Side-chain swaps in a minibinder against a molybdenum cofactor sulfurase

The target is molybdenum cofactor sulfurase from Dictyobacter, possibly a single domain of it.

Target sequence: MTEKIWWNGEVAALYIAPAADEPMQEVDNALLVADQGIVGDRYFAQAGTHSGPDGQSYEVTLIESEAVESVQTENKIMVTAADMRRNIVTKGFALSHLVDKEFRIGDTVLRGIALCEPCPHLMEKTSHKVAVGFIHRGGLGAKIISGGLINVGDPIHS

Starting binder sequence: SEERERLRREIIELSEAVKRGDDDAFFRLLEAFREYKKYAEDDPEMREMRRRHKEAAREFMRRARQ

Backbone model:
């Protein structure tokens, strides 16, 4: 039962949108359901509506708060994780190496599927320079392996 | 098939129960829809069952967050 203590990340923020054309809403918790996504989110129970570069389906999306902050600073613009339309904002936990890897948020288990591209809405709202700034750090699309309730502040680890 | 038809009827019934305030029905709805997806293609019936499921889920979370 003794757990190895690693450098843990944490959930910095959570976002959902009830419909594809509605703003992302910040929430304190989210109910993750394996094979279906986040309850109340626009993509919940969809068959592959999140498509990656190779046609894979995501159930949830994550982005590092550090990546968002870096793009803001480098481009002197106020772009947010909500503007990127990501569900889970991480702090202190690197995402780019997690393609095909499992990781935990609280008691839930997720699996990285593919790195996320900047969304078309971002290209329309900002400049190509900002969109290019997110290349390779636009986030991670993931599948829910074991669901449950997650909360802002929950630990994230491999 | 008979199993797909049974699940269709179950999803309709459970989604309506959730909309009426039966929160326990939602957890049964999650399971029924998960099983339904195994039999369904992307056709009008599947789209209607998905719509019902999503509306029920939205209502469930709205109440849970109040």
């Amino acid at each position: 039962m003794t757990e190895k203590i690693w450098w843990n990340g944490e959930v910095a923020a959570l976002y959902i949108a009830p419909a594809a054309d509605e703003p992302m809403q910040e929430v304190d918790n989210a109910l993750l359901v394996a094979d279906q996504g986040i309850v109340g989110d626009r993509y919940f129970a969809q068959a592959g509506t999140h498509s990656g570069p190779d046609g894979q389906s995501y159930e949830v999306t994550l982005i590092e708060s550090e990546a968002v902050e870096s793009v803001q600073t480098e481009n002197k613009i106020m772009v947010t994780a909500a503007d990127m339309r990501r569900n889970i904002v991480t702090k202190g936990f690197a995402l780019s190496h997690l393609v095909d890897k499992e990781f935990r948020i609280g008691d839930t288990v997720l699996r990285g599927i593919a790195l996320c591209e900047p969304c078309p809405h971002l290209m329309e709202k900002t400049s190509h320079k900002v969109a290019v700034g997110f290349i390779h750090r636009g986030g991670l699309g993931a599948k829910i392996i074991s669901g449950g309730l997650i909360n802002v502040g929950d630990p994230i680890h491999s | 098939s008979e199993e797909r038809e049974r699940l269709r009827r179950e999803i309709i019934e459970l989604s309506e129960a959730v909309k009426r305030g039966d929160d326990d029905a939602f957890f049964r709805l999650l399971e029924a829809f998960r099983e339904y997806k195994k039999y369904a293609e992307d056709d009008p019936e599947m789209r209607e069952m998905r719509r019902r499921h999503k509306e029920a889920a939205r209502e469930f979370m709205r109440r849970a967050r109040q």

All structures and binding outcomes here were computed, not measured.

1. S15→A, in the binder's first helix, made a much poorer predicted binder. The serine had no lasting contact with the target, so the contacts do not explain why the model could no longer place the binder reliably.

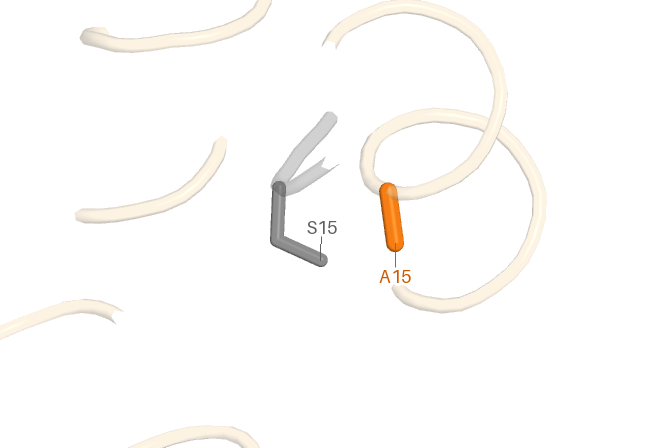
S15→A overlaid on the earlier pose with no target residue in range, in the scheme used for all close-ups: old side chain gray, new orange, target blue. Dashes in these pictures mark polar contacts in a single prediction; a bond that most other predictions lack is treated as absent in the text.

2. H53→L/A57→F, both in helix 3, was predicted to weaken binding sharply. H53 had hydrogen-bonded to target Q36, and both residues had rested against target F44. Leucine cannot make that bond and phenylalanine may have crowded the site, but the pose was too uncertain to separate these effects.

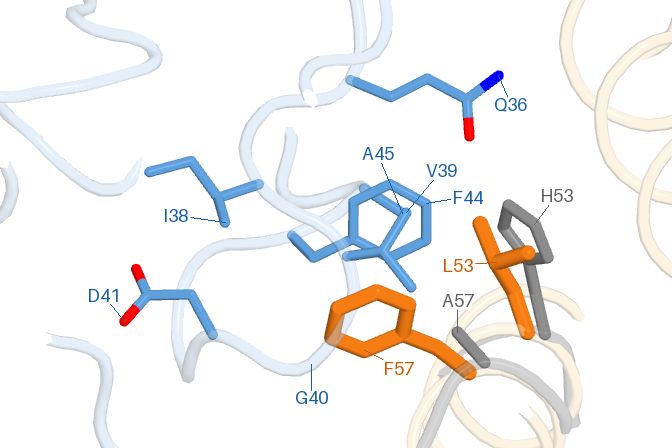
H53→L/A57→F overlaid on the earlier pose, near target Q36, V39, G40 and F44.

3. With R50→Y in helix 3, the candidate was far less likely to bind, by the model, and had no dependable pose. The arginine had lain along target A45 and Q46 and hydrogen-bonded to the A45 backbone. A rigid ring probably cannot follow that loop in the same way.

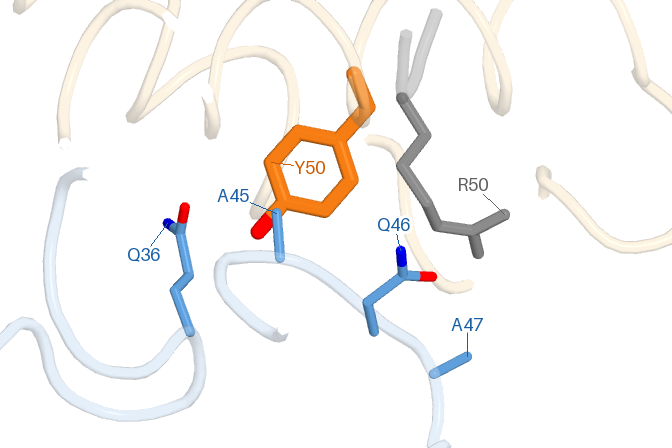
R50→Y overlaid on the earlier pose, near target A45, Q46 and A47.

4. F33→L, in helix 2, was computed to be strongly unfavorable. The ring had covered target A45, and without it the binder's placement became uncertain. Leucine is also hydrophobic, but may offer too little reach or flat surface against so small a residue.

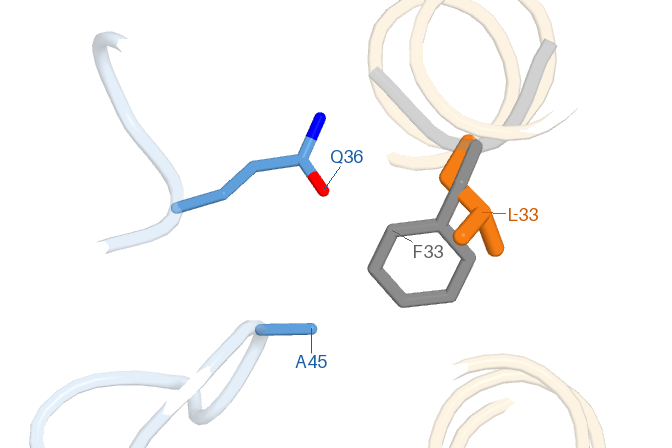
F33→L overlaid on the earlier pose, near target Q36 and A45.

5. L30→I/M61→T was expected to reduce affinity greatly. L30, in helix 2, had touched target V33 and bonded through its own backbone to target Q36; M61, in helix 3, had nestled against target L31 and V39. Short, polar threonine seems ill suited to that greasy patch, though with paired swaps and no clear pose this remained a guess.

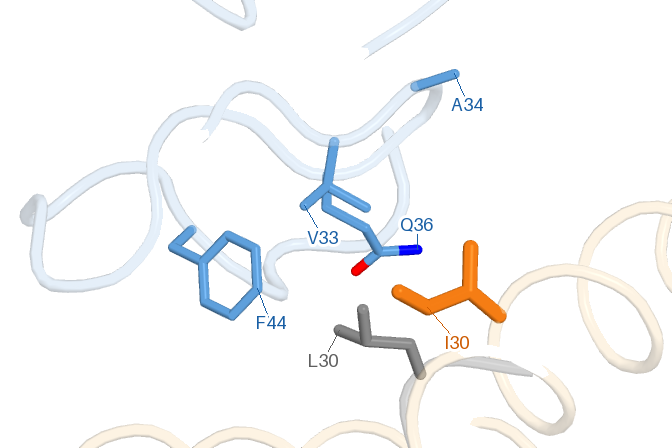
L30→I, with target V33, A34, Q36 and F44.

6. R50→M gave a far poorer predicted binder, again without a settled pose. Methionine keeps a long, flexible chain but cannot donate arginine's hydrogen bond to the target A45 backbone. Nonpolar contact alone appeared insufficient here.

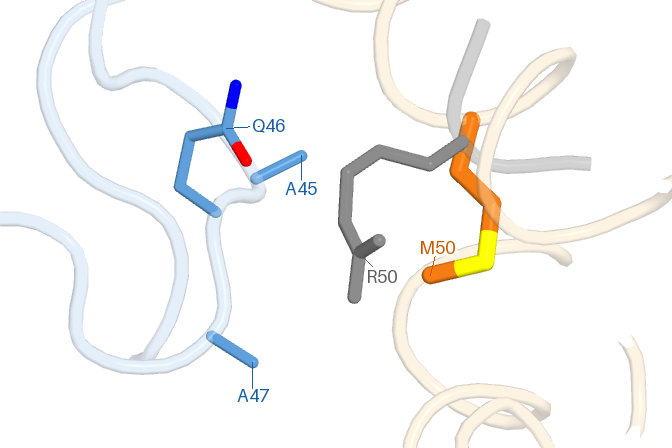
R50→M overlaid on the earlier pose, beside target A45, Q46 and A47.

7. F33→S/R34→T was predicted to weaken binding severely and left the docking unresolved. Binder R34 had only grazed target D35 and Q36. Given the leucine result at 33, losing the ring over target A45 may have been enough, although a cost from T34 could not be excluded.

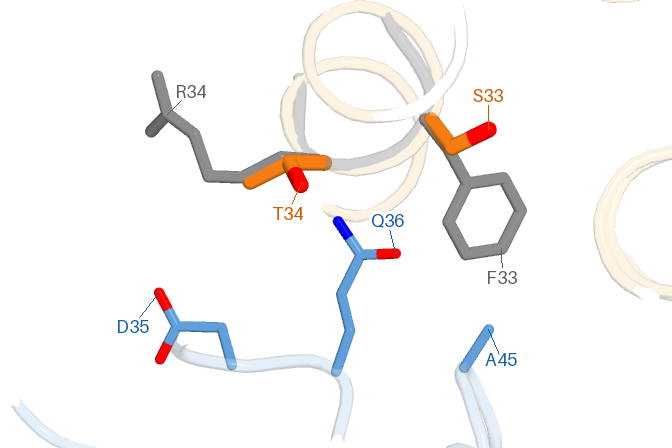
F33→S/R34→T overlaid on the earlier pose, near target D35, Q36 and A45.

8. H53→L on its own was less likely to bind, by the model, and its pose was unreliable. Histidine could both hydrogen-bond to target Q36 and lean on target F44, whereas leucine offers only nonpolar contact. The drop was smaller than in candidate 2, suggesting that A57→F had added harm of its own.

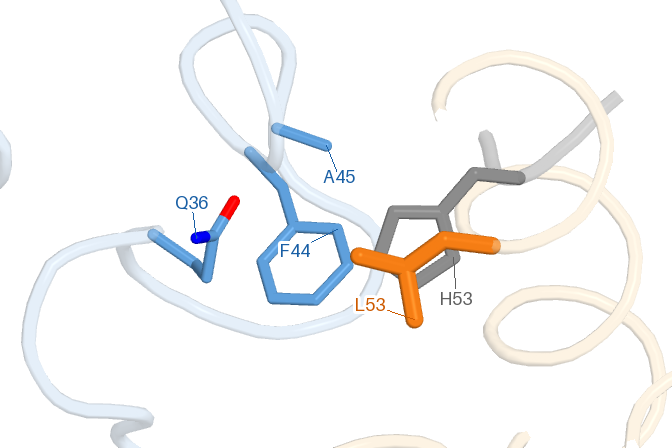
H53→L, with target Q36, F44 and A45.

9. K54→Q, in helix 3, was expected to enhance affinity. Lysine had hydrogen-bonded to the backbone of target R42; glutamine kept that bond and also reached the backbone of target F44. Its amide can both donate and accept, which plausibly suits an exposed stretch of main chain. This candidate replaced the starting design as the running best.

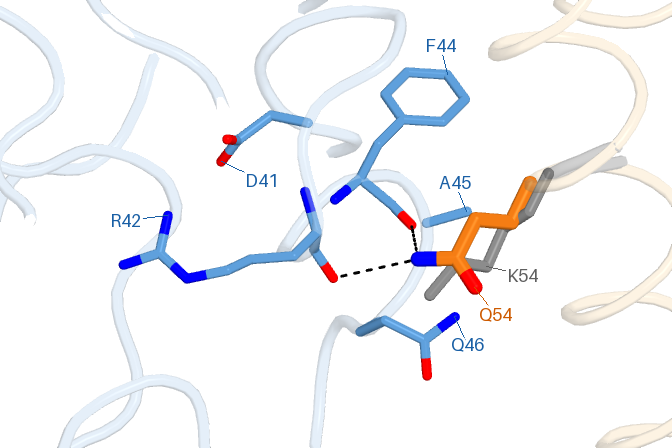
K54→Q, with target R42, F44 and their neighbors.

10. A57→H/F60→I was computed to be highly unfavorable, with no trustworthy placement. Binder A57 had sat against target F44, while F60 had only brushed target L31 and V39. As in candidate 2, a ring at 57 may not have fitted, but that swap was not isolated.

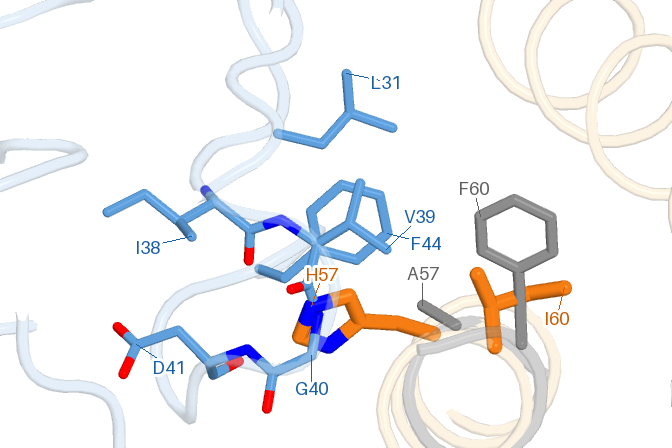
A57→H/F60→I overlaid on the earlier pose, near target L31, V39, G40 and F44.

11. Q54→L left the candidate much less likely to bind, by the model, and its position undefined. Leucine is close to glutamine in size but cannot hydrogen-bond to the backbone of target R42 and F44, so polarity probably mattered here.

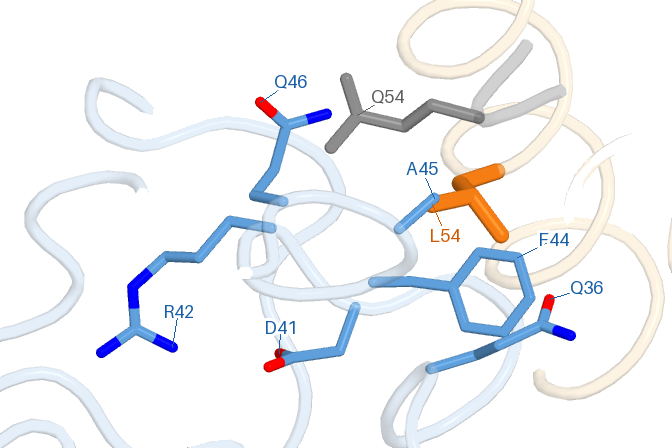
Q54→L overlaid on the earlier pose, near target R42 and F44.

12. F60→Y/R65→K left predicted binding about the same. Y60 stayed marginal, just reaching target V39. Near the end of helix 3, R65 had lain against target V27 and bonded to the target N29 backbone; lysine bonded to target Q25 instead, and binder F26 picked up target F44. These gains and losses may have cancelled, and the swaps were not kept.

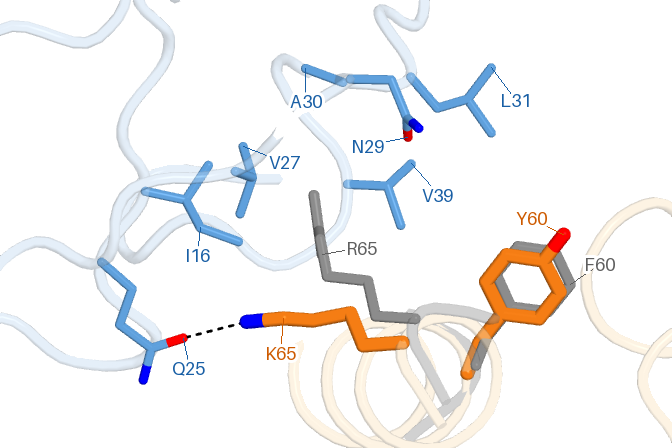
F60→Y/R65→K, with target Q25, V27, N29, L31 and V39.

13. R65→Y made a poorer predicted binder. Yet tyrosine preserved the contact with target V27 and the bond to the target N29 backbone, and added one to the N29 side chain. The contacts do not account for the decline; the lost positive charge is one possibility.

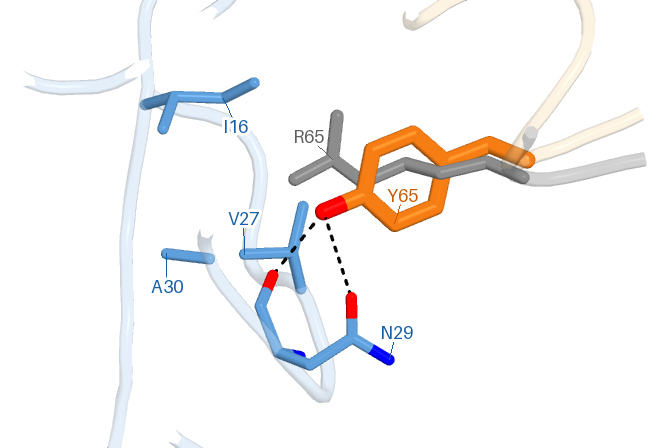
R65→Y, with target I16, V27, N29 and A30.

14. L30→Y was expected to reduce affinity steeply, and no convincing pose emerged. Leucine had fitted against target V33 with its backbone bonded to target Q36. The larger ring may have held helix 2 too far off that strand.

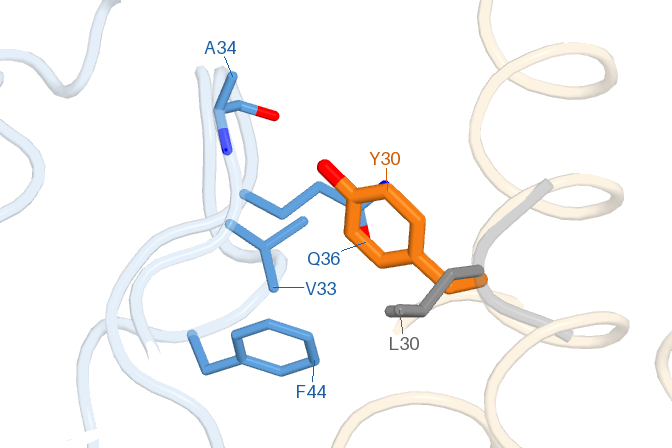
L30→Y overlaid on the earlier pose, near target V33, Q36 and F44.

15. For R50→Y/Q54→Y, the model found binding far less likely and could not settle on a placement. The original side chains had bonded to the target backbone, R50 at A45 and Q54 at R42 and F44. Tyrosine at 50 had already been costly alone, so little could be learned about 54.

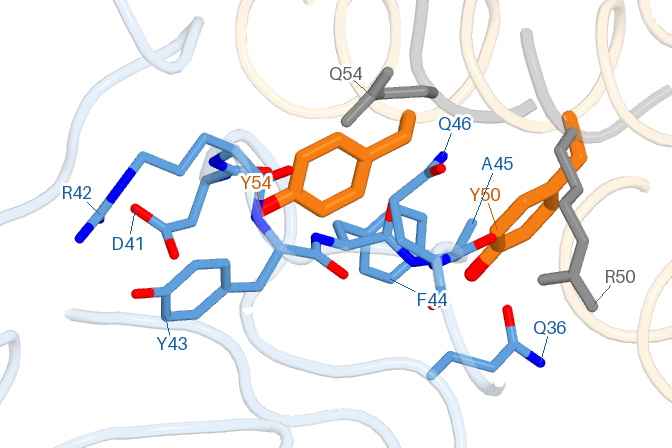
R50→Y/Q54→Y overlaid on the earlier pose, along target R42 to Q46.

16. A57→G was predicted to strengthen binding. Alanine's contact with target F44 gave way to a light touch on target V39 and G40, while binder F26 gained contact with target F44 and binder M61 with target L31. Glycine usually destabilizes a helix, but removing the methyl may have let the surrounding residues seat better. The running best now carried Q54 and G57.

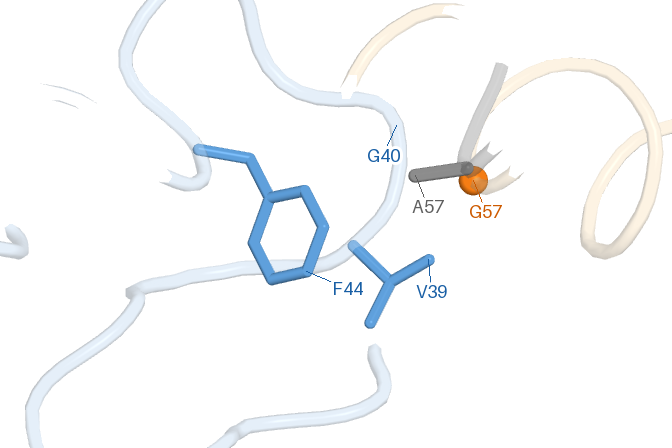
A57→G, with target V39, G40 and F44.

17. R50→K/R65→L was a much poorer predicted binder, with an uncertain pose. R50 had been bonding to the backbone of target A45 and Q46, and R65 had engaged target V27 and N29. Lysine lacks arginine's broad fan of donors and leucine's side chain has none, so either swap could have been responsible.

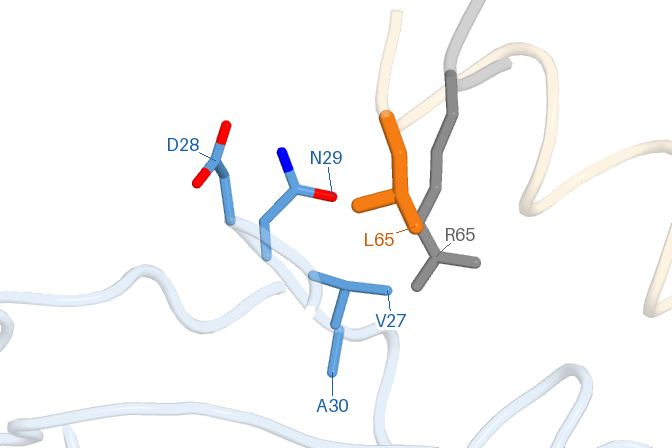
R65→L, with target V27, D28, N29 and A30.

18. L30→V/M46→F was computed to be favorable. Valine lost the contact with target V33 but kept the backbone bond to target Q36. In helix 3, M46 had made no persistent contact, whereas phenylalanine settled against target A47. Binder K37 gained a bond to the target Q46 backbone, and R50 to the backbone of target R42 and F44. Meanwhile binder Q54 gave up its bond to target F44, and R58 its packing against target P18 and G40. The binder seemed to have shifted its grip along the loop, though neither swap could be credited alone. Both joined the running best.

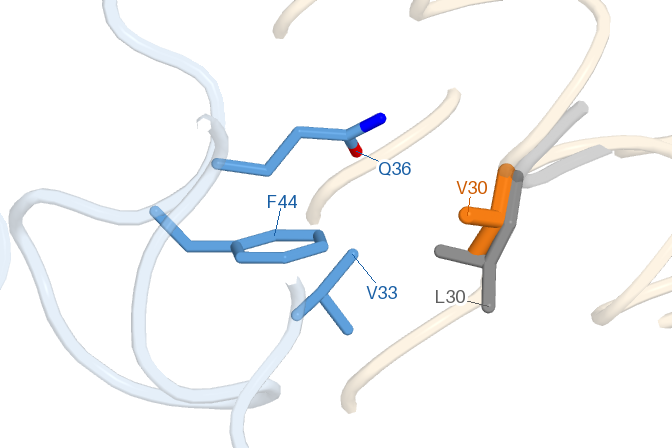
L30→V, with target V33, Q36 and F44.

19. R58→S, in helix 3, made no appreciable difference to predicted binding. Arginine by then only skimmed target P18 and G40, and serine was similarly peripheral to target V39 and G40, so there was probably little to lose. The running best kept R58.

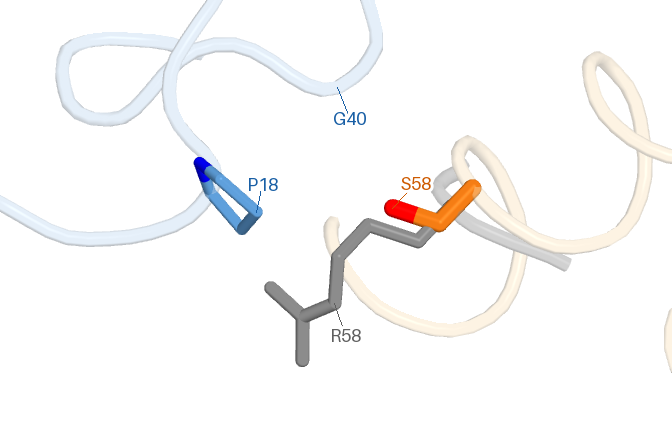
R58→S, with target P18 and G40.

The best design overall was candidate 18, carrying L30→V/M46→F/K54→Q/A57→G. It was a far better predicted binder than the starting design, and its interface was modelled with confidence.

Final binder sequence: SEERERLRREIIELSEAVKRGDDDAFFRLVEAFREYKKYAEDDPEFREMRRRHQEAGREFMRRARQ

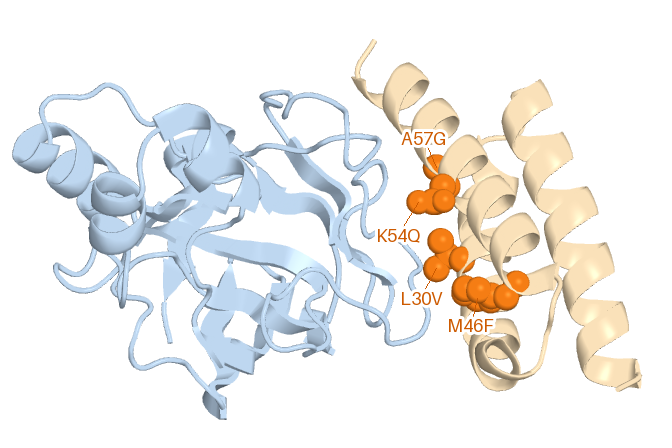
The final complex, with the target pale blue, the binder pale orange and the side chains that differ from the start as orange spheres.

The predictions favor a binder that offers hydrogen bonds to the target's loop backbone and surrounds them with well-fitted nonpolar contacts. Binder position 50 did best as arginine, bonding to the backbone of target R42, F44 and A45, with K37 reaching the backbone of target D35 and Q46. Histidine at 53 served both target Q36 and F44. Glutamine was preferred at 54, although it was no longer among the main contacts in the final model.

For nonpolar contact, the predictions favor binder F33 over target A45, M61 against target L31 and V39, and F26 (never varied) on target V39. F46 on target A47 was supported only together with V30, whose backbone bonded to target Q36. Position 57 did best as glycine. Position 65 suited arginine against target V27 and N29, with lysine tolerated alongside Y60, and 58 accepted serine.

They disfavor tyrosine or methionine at binder position 50, leucine at 33, 53 or 54, tyrosine at 30 or 65, and probably any ring at 57. Even S15, away from the interface, was best left alone.